Client: My target is a putative NTP-binding protein from Gammaproteobacteria that contains a STAS domain. The site is an exposed strand with its neighboring helices and loops.

The target sequence is: MSGLNIIDKGAGHYLVEGDLTFATIDKQTVKSLSFLTAYKEITLDLGQVRNTDSAGLALMIEWIKYCRAKRTLLRFSNVPKQLLSMARLSGFDQDAHFAVHLG

My starting nanobody is: DVQLVESGGGLVQAGGSLGLSCAASGTLVKENTMGWYRQAPGKQREMVATSTTGKPPKYADSAKGRFTISRDNAKNTVYLQMNSLKPEDTAVYYCNYEYMVTRLVAIEYWGQGTQVTVSS

Here is the predicted structure of the unmutated complex.
């Protein structure tokens, strides 16, 4: 497989593996969101993401927006350090202003 | 990034006691949930006990009365005191750190796990 897979592990748990980058994320990746409503709670395990960039952050934000619109609880497991750092610099903590205290 | 270091697992006779600890480090947040989960061979991972900032602890039915979760907020460490251990408590015990980004979005981290084996 070329670079990005989202593997259904059952019971609302999905493993994201490979690269989460501009090179691996295309229009179909961004539009294919229905799996996020298969359960009331979805866990996206990012522990097998090897590389990421600002496209990966953008997709993460799209997943969040979709789940909020559909009232799905979205849990990110094992978020890579670089992705979390980019999220914080890009205003991820500003998104937290809406509902949750972050330290 | 949050790093979790578990310790305290081992081999113990039925009826015995063990204390587990889990220290969190990295980019921590004040409002969080830390907890212990366990997974026995061939079974799904299950919650044992959780401690949410500002709330009473929660316990699985199998743990009530035998296990006590506590935390040291200054050290960002959670503890699980396990008493009256039974062979069915044998499992890998995992530490979990979770915090909410928004009302419907959470980020979580898992430790590597520590083996607890209770001999009959």
């Amino acid at each position: 497989m070329s670079g990005l897979n989202i593997i259904d592990k059952g019971a609302g748990h999905y493993l994201v593996e490979g690269d989460l980058t501009f090179a691996t994320i295309d229009k179909q990746t961004v539009k294919s969101l229905s799996f996020l409503t298969a359960y009331k709670e979805i866990t996206l395990d990012l522990g097998q993401v090897r590389n990421t960039d600002s496209a990966g952050l953008a997709l993460m934000i799209e997943w969040i927006k979709y789940c909020r619109a559909k009232r799905t609880l979205l849990r990110f497991s094992n978020v890579p350090k670089q992705l979390l750092s980019m999220a914080r610099l890009s205003g991820f903590d500003q998104d937290a202003h809406f509902a949750v205290h972050l330290g | 990034d949050v790093q979790l270091v578990e310790s305290g697992g081992g081999l113990v006779q039925a009826g015995g006691s063990l204390g587990l600890s889990c220290a969190a480090s990295g980019t921590l947040v004040k409002e969080n949930t830390m907890g212990w989960y366990r997974q026995a061979p061939g079974k799904q991972r299950e919650m044992v006990a959780t401690s949410t900032t500002g709330k009473p602890p929660k316990y699985a039915d199998s743990a009530k009365g035998r296990f006590t979760i506590s935390r040291d907020n200054a050290k960002n460490t959670v503890y699980l005191q396990m008493n009256s251990l039974k062979p069915e408590d044998t499992a890998v015990y995992y530490c979990n750190y979770e915090y909410m980004v928004t009302r419907l979005v959470a980020i979580e981290y898992w430790g590597q796990g520590t083996q607890v084996t209770v001999s009959s």

Consultant: All structures and outcomes here are computed predictions rather than measurements. Numbering runs sequentially along each chain, not by an antibody scheme. The binder's CDR3 lies along the strand, with L104, A106 and E108 making backbone hydrogen bonds to target L74, F76 and N78. Binder V105 rests against target I64 and F76, while binder E98 and E108 form salt bridges with target R75.

Client: What happens with V29→L, V101→W and V105→L in the binder?

Consultant: That design ranks far lower, so the start remains the incumbent, our best so far. V29 meets target L102, V101 grazes target F92 and V100, and V105 sits against target I64 and F76. With all three enlarged, no reliable pose emerges. Crowding is possible, but no single edit can be blamed.

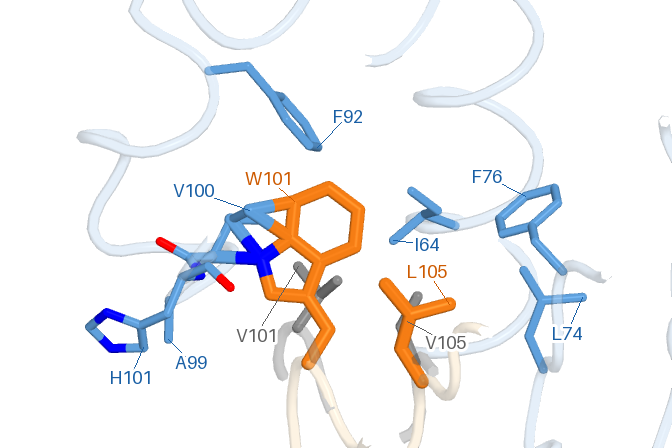
V101→W and V105→L near target I64, F76 and F92, with old side chains gray, new ones orange and target residues blue. These views use one predicted model apiece and draw its polar contacts as dashes; a bond that most other predictions lack is treated as absent in the text.

Client: How about E98→N, T102→Y and Y109→M?

Consultant: The ranking is essentially unchanged, and the incumbent stays. Y102 reaches target I64, R68 and F98, where threonine offers little contact. However, neutral N98 loses the salt bridge to target R75, and M109 only brushes target N78. Gains and losses may cancel.

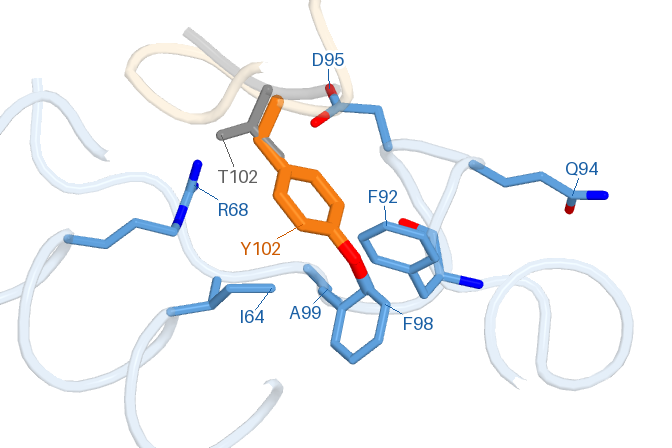
T102→Y beside target I64, R68 and F98.

Client: And Y99→W alone?

Consultant: It ranks far higher and becomes the incumbent. Tyrosine skims target L84, R88 and L102, and tryptophan skims only L84, so its own contacts don't explain the gain. Elsewhere, T102 settles against target A99, and Y109 gains a hydrogen bond to the backbone of target V79. The larger ring may help seat the loop.

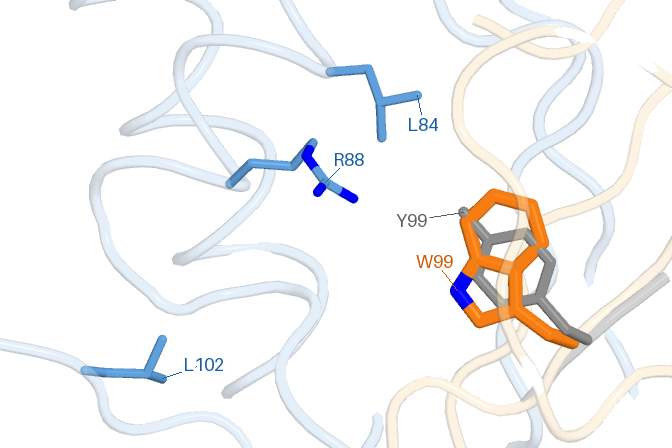
Y99→W near target L84, R88 and L102.

Client: With W99 in place, what do R103→D, I107→V and E108→Y do?

Consultant: They are computed to be strongly unfavorable, with no dependable pose. D103 should relieve repulsion from target R71, but valine shortens a side chain that reaches target F92, and tyrosine removes a charge paired with target R75. Those costs may outweigh any relief.

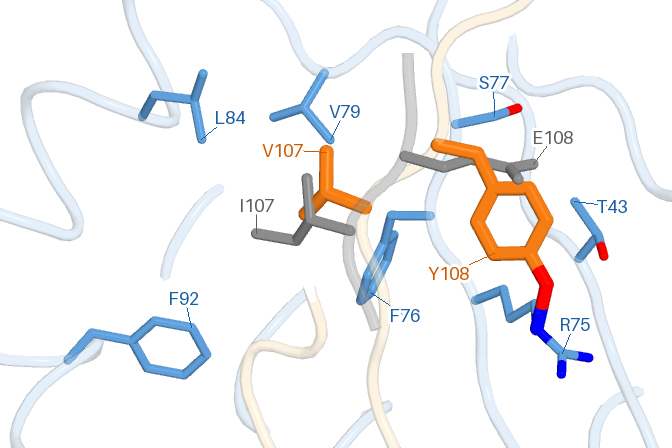
E108→Y and I107→V with target R75, S77 and F92.

Client: What about just E108→K?

Consultant: This design ranks far lower. Glutamate pairs with target R75 and hydrogen-bonds to target S77. Lysine lands in a different pose, against target N5 and I7, with backbone bonds to target I6 and D8. A positive charge facing arginine plausibly disfavors the original strand pairing.

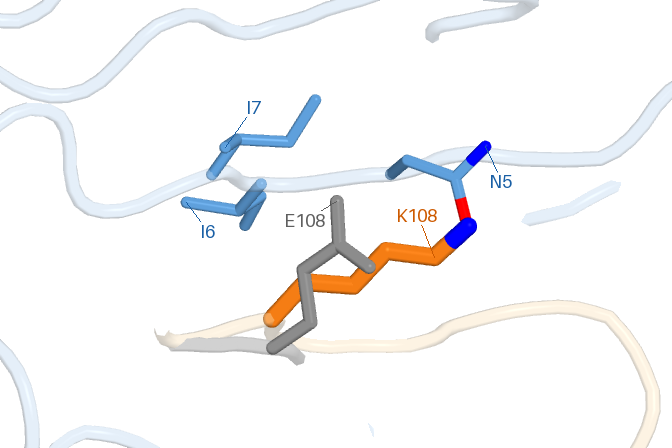
E108→K near target N5, I6 and I7, with the old binder laid onto the new pose.

Client: Suppose the edits are R103→G, E108→S and Y109→R?

Consultant: The result ranks far below the incumbent and cannot be placed with confidence. Serine cannot keep the salt bridge to target R75, and arginine replaces a ring lying on target N78 and V79. Glycine removes a like charge near target R71 but may loosen the loop.

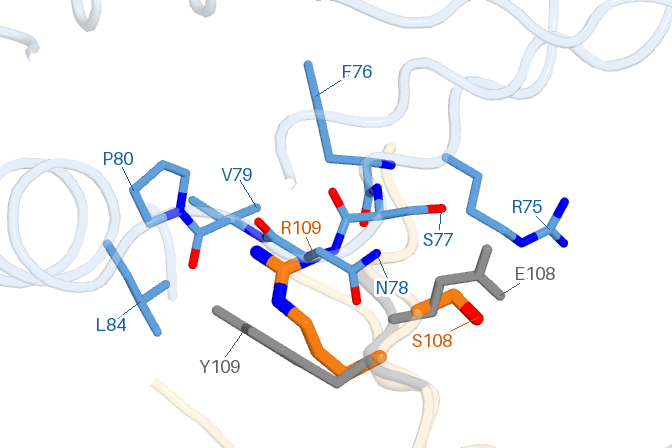
E108→S and Y109→R near target R75, N78 and V79, with the variant laid onto the earlier pose.

Client: How do E98→W, W99→Q and T102→L fare?

Consultant: Together they are computed to be very unfavorable. W98 leans on target R75 but cannot form glutamate's salt bridge, and Q99 loses the faint contact with target L84. Position 102 trades target A99 for target F98. Binder E108 also loses its backbone bond to target N78, suggesting that the strand pairing frays.

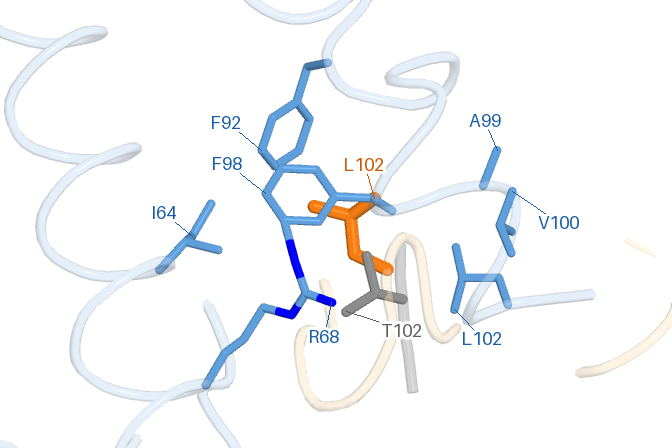
T102→L among target F92, F98 and A99.

Client: What of V29→P, T102→S and V105→L?

Consultant: This design ranks higher, and all three edits carry forward. L105 keeps valine's contacts with target I64 and F76 and extends to target F92. P29 newly grazes target R88, while S102 gives up threonine's contact with target A99. Binder W99 now lies against target F92 and D93, and I107 against target F76. Better filling of this hydrophobic patch is a reasonable inference, though no edit is isolated.

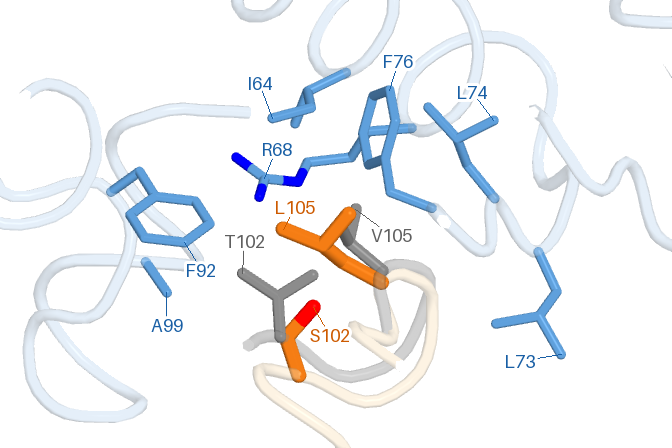
V105→L and T102→S with target I64, R68, F76 and F92.

Client: From there, what about E31→I, E98→D and L104→Y?

Consultant: It ranks about level, so these edits are not kept. Position 31 has no lasting target contact either way, and the shorter D98 still pairs with target R75. Y104 keeps leucine's contacts with target R68 and R71 and the backbone bond to target L74, while exchanging target L73 for T72.

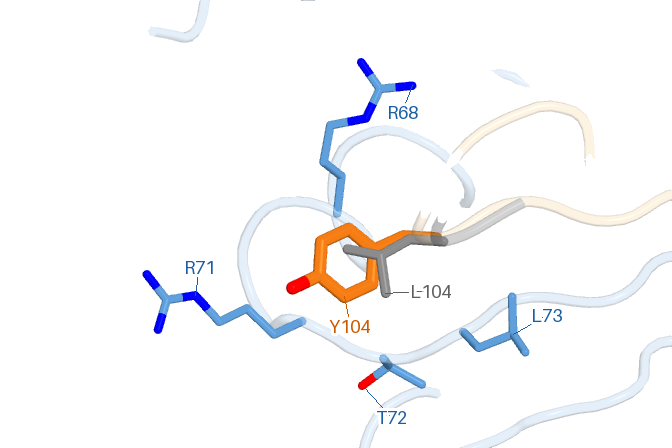
L104→Y beside target R68, R71, T72 and L73.

Client: And K30→R with E98→D and L104→Y?

Consultant: That combination ranks higher and is the new incumbent. D98 and Y104 make the contacts just described, and neither lysine nor arginine at 30 steadily engages the target. P29 now rests on target R88 and Y109 on target L84, although E108 loses its salt bridge. The previous design differs only at binder 30 and 31, so an indirect CDR1 effect seems likely.

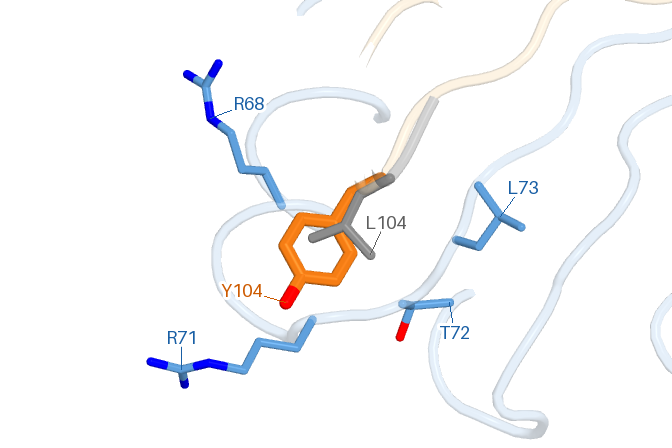
L104→Y with target R68, R71, T72 and L73.

Client: What comes of Y104→R, L105→Y and I107→V?

Consultant: They rank far lower, without a trustworthy pose. Arginine would bring positive charge toward target R68 and R71. L105 and I107 both cover target F76 and F92, where a bulkier, more polar tyrosine and a shorter valine may spoil the fit.

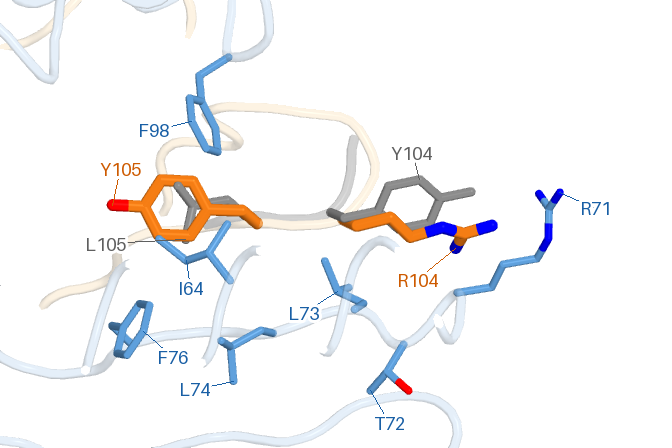
Y104→R and L105→Y near target I64, R71 and F76.

Client: How about D98→E, R103→S and L105→N?

Consultant: These are computed to be strongly unfavorable, and the pose is unresolved. Both acids at 98 pair with target R75 in earlier designs, and R103 hardly meets target L73. Suspicion therefore falls on asparagine, a polar amide replacing leucine against target I64, F76 and F92.

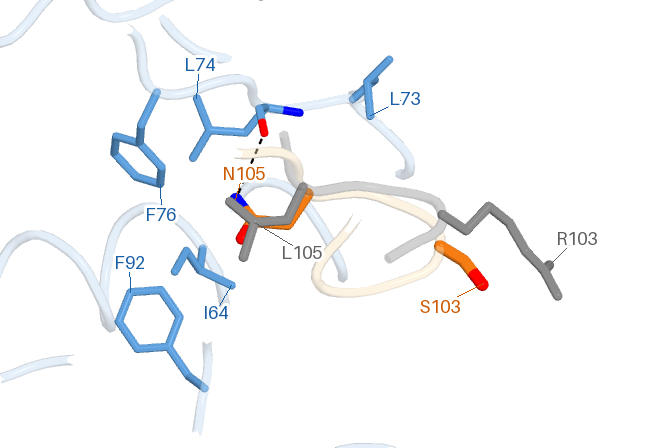
L105→N and R103→S with target I64, L73, F76 and F92.

Client: What do R30→S, W99→Y and M100→R give?

Consultant: A much lower ranking. W99 spans target R88, F92 and D93, whereas tyrosine holds no stable contact. R100 keeps methionine's contact with target L73 but puts a positive charge near target R75. Position 30 stays unengaged. Lost packing and repulsion could both contribute.

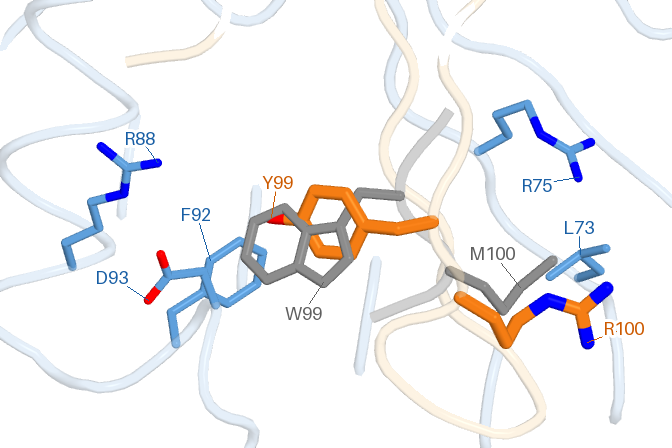
W99→Y and M100→R near target L73, R75, R88 and F92.

Client: And Y104→F, L105→N and Y109→I?

Consultant: The design ranks far lower, with no convincing placement. Phenylalanine keeps a ring for target R68 and R71, but isoleucine removes the one on target N78, V79 and L84. Asparagine again offers a polar group to the hydrophobic patch, a plausible cost, though not an isolated one.

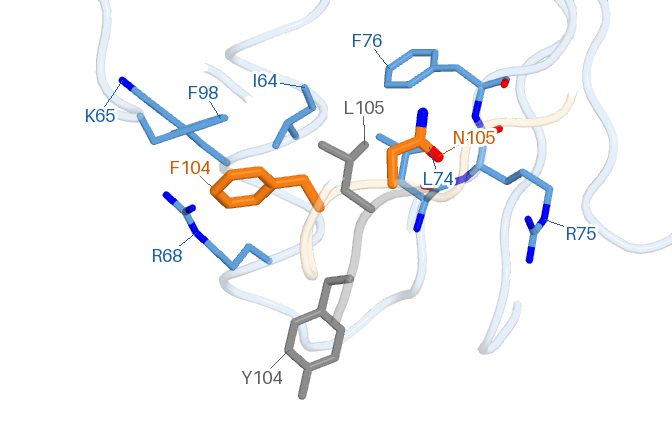
Y104→F and L105→N near target I64, R68 and F76, with the variant laid onto the earlier pose.

Client: What happens with R103→S, Y104→K and L105→R?

Consultant: They are computed to be highly unfavorable, leaving no reliable pose. Lysine would face target R68 and R71 in place of a neutral ring. Arginine would bury a charge where leucine meets target I64, F76 and F92, which is usually costly without an acidic partner.

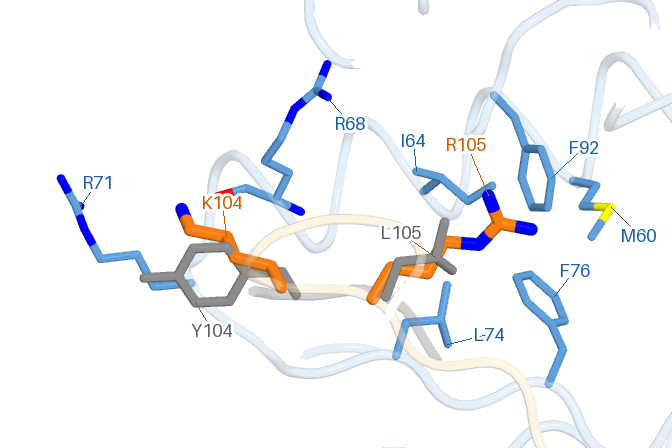
Y104→K and L105→R near target I64, R68, R71 and F76, with the variant laid onto the earlier pose.

Client: Where do W99→Y, Y104→L and E108→Q land?

Consultant: Far lower than the incumbent. Q108 preserves glutamate's packing and hydrogen bonds, and L104 returns from target T72 to L73. Y99 loses tryptophan's contacts, while binder T27 and P29 come away from target R88. That points toward position 99, although losing the ring at 104 or the charge at 108 may also matter.

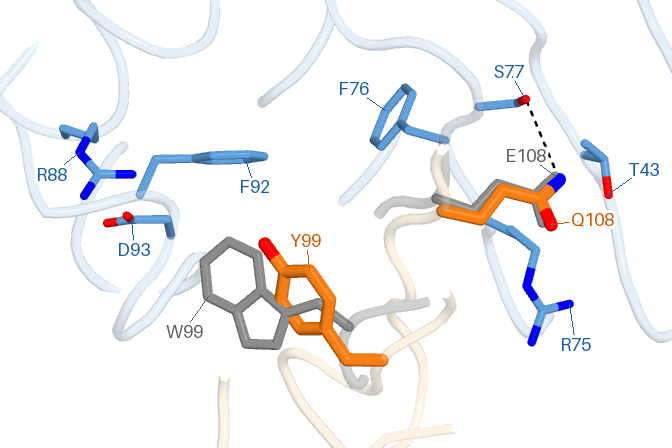
E108→Q and W99→Y with target R75, S77, R88 and F92.

Client: What about P29→S, K55→R and W99→Y?

Consultant: This design also ranks far lower, and its pose shifts. S29 loses proline's contact with target R88, and Y99 merely brushes target H97 instead of covering target R88, F92 and D93. Position 55, in CDR2, has no steady contact before or after. Tyrosine again appears a poor substitute for tryptophan's broader surface.

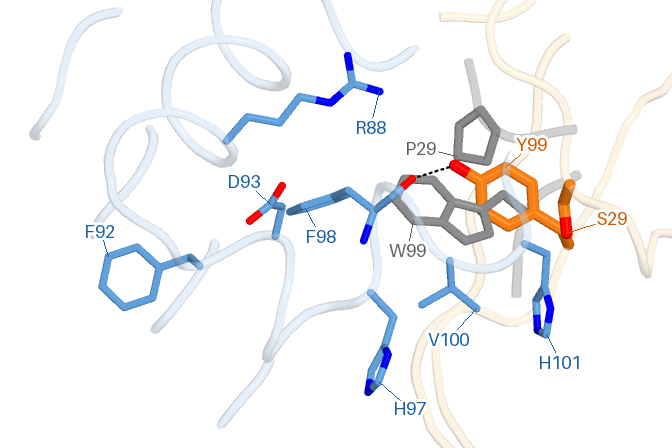
W99→Y and P29→S near target R88, F92, D93 and H97.

Client: And Y104→K on its own?

Consultant: It is computed to be strongly unfavorable. Lysine keeps the backbone bond to target L74 and touches target R71 and L73, but loses tyrosine's contacts with target R68 and T72. Binder P29 and W99 also part from target R88. Since leucine and tyrosine are both accommodated here, positive charge near two arginines is the likely problem.

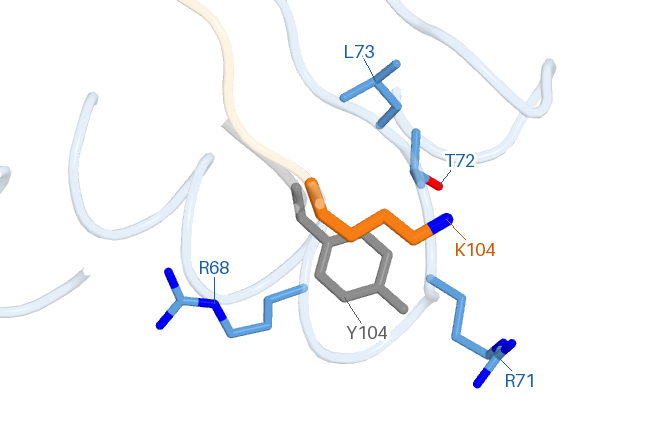
Y104→K beside target R68, R71, T72 and L73.

Client: How do P29→L, S102→R and E108→D compare?

Consultant: They rank far lower. Unlike the unengaged serine, R102 contacts target D93 and Q94 and forms a salt bridge with target D95. D108 keeps glutamate's contacts and restores the bridge to target R75. However, L29 only grazes target R88, T27 and W99 lose their hold on it, and binder D1 loses its hydrogen bond to target K81. The new salt bridges apparently cannot compensate.

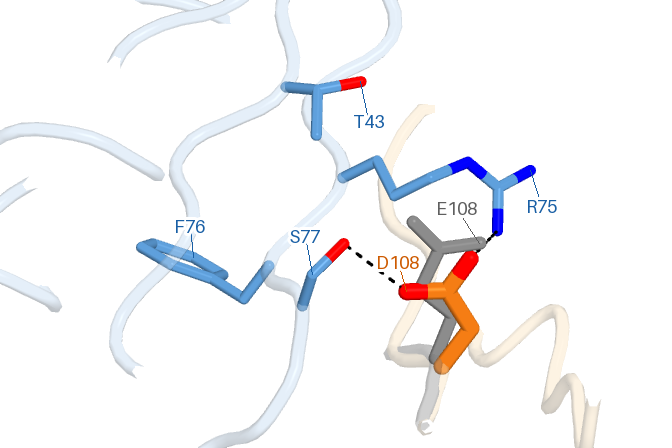
E108→D with target T43, R75, F76 and S77.

Client: Which design comes out best overall?

Consultant: The incumbent carrying V29→P, K30→R, E98→D, Y99→W, T102→S, L104→Y and V105→L. It ranks far higher than the start, and its interface is predicted with confidence.

Its sequence is: DVQLVESGGGLVQAGGSLGLSCAASGTLPRENTMGWYRQAPGKQREMVATSTTGKPPKYADSAKGRFTISRDNAKNTVYLQMNSLKPEDTAVYYCNYDWMVSRYLAIEYWGQGTQVTVSS

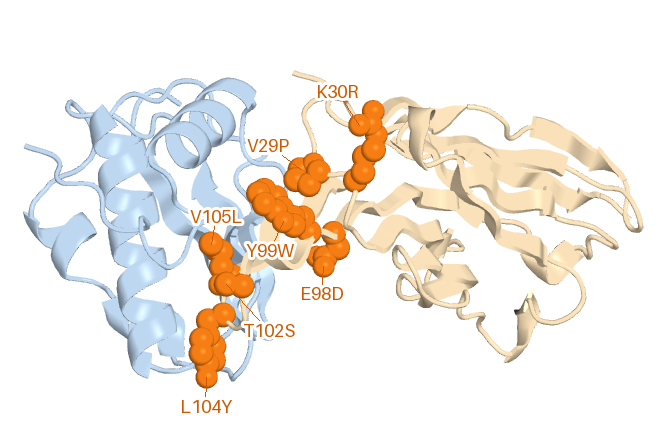
The whole final complex, with the target pale blue, the binder pale orange and side chains that differ from the start as orange spheres.

Client: So what does this target want from a binder?

Consultant: The predictions favor a CDR3 that pairs with the target strand through the backbones of binder 104, 106 and 108. Between them, they favor aliphatic side chains, with L105 and I107 covering the patch formed by target I64, F76, V79 and F92. Tryptophan at binder 99 is the clearest single gain, and in the best design it joins T27 and P29 around target R88.

They also favor an acid at binder 98 facing target R75, glutamate at 108 beside target R75 and S77, an uncharged tyrosine or leucine at 104 against target R68 and R71, and tyrosine at 109 over target N78, V79 and L84.

They argue most directly against lysine at binder 104 or 108, both near target arginines. With less certainty, because those edits come in combination, they disfavor polar or charged residues at 105, shortening 107, and trading the contacts around target R88 for extra salt bridges.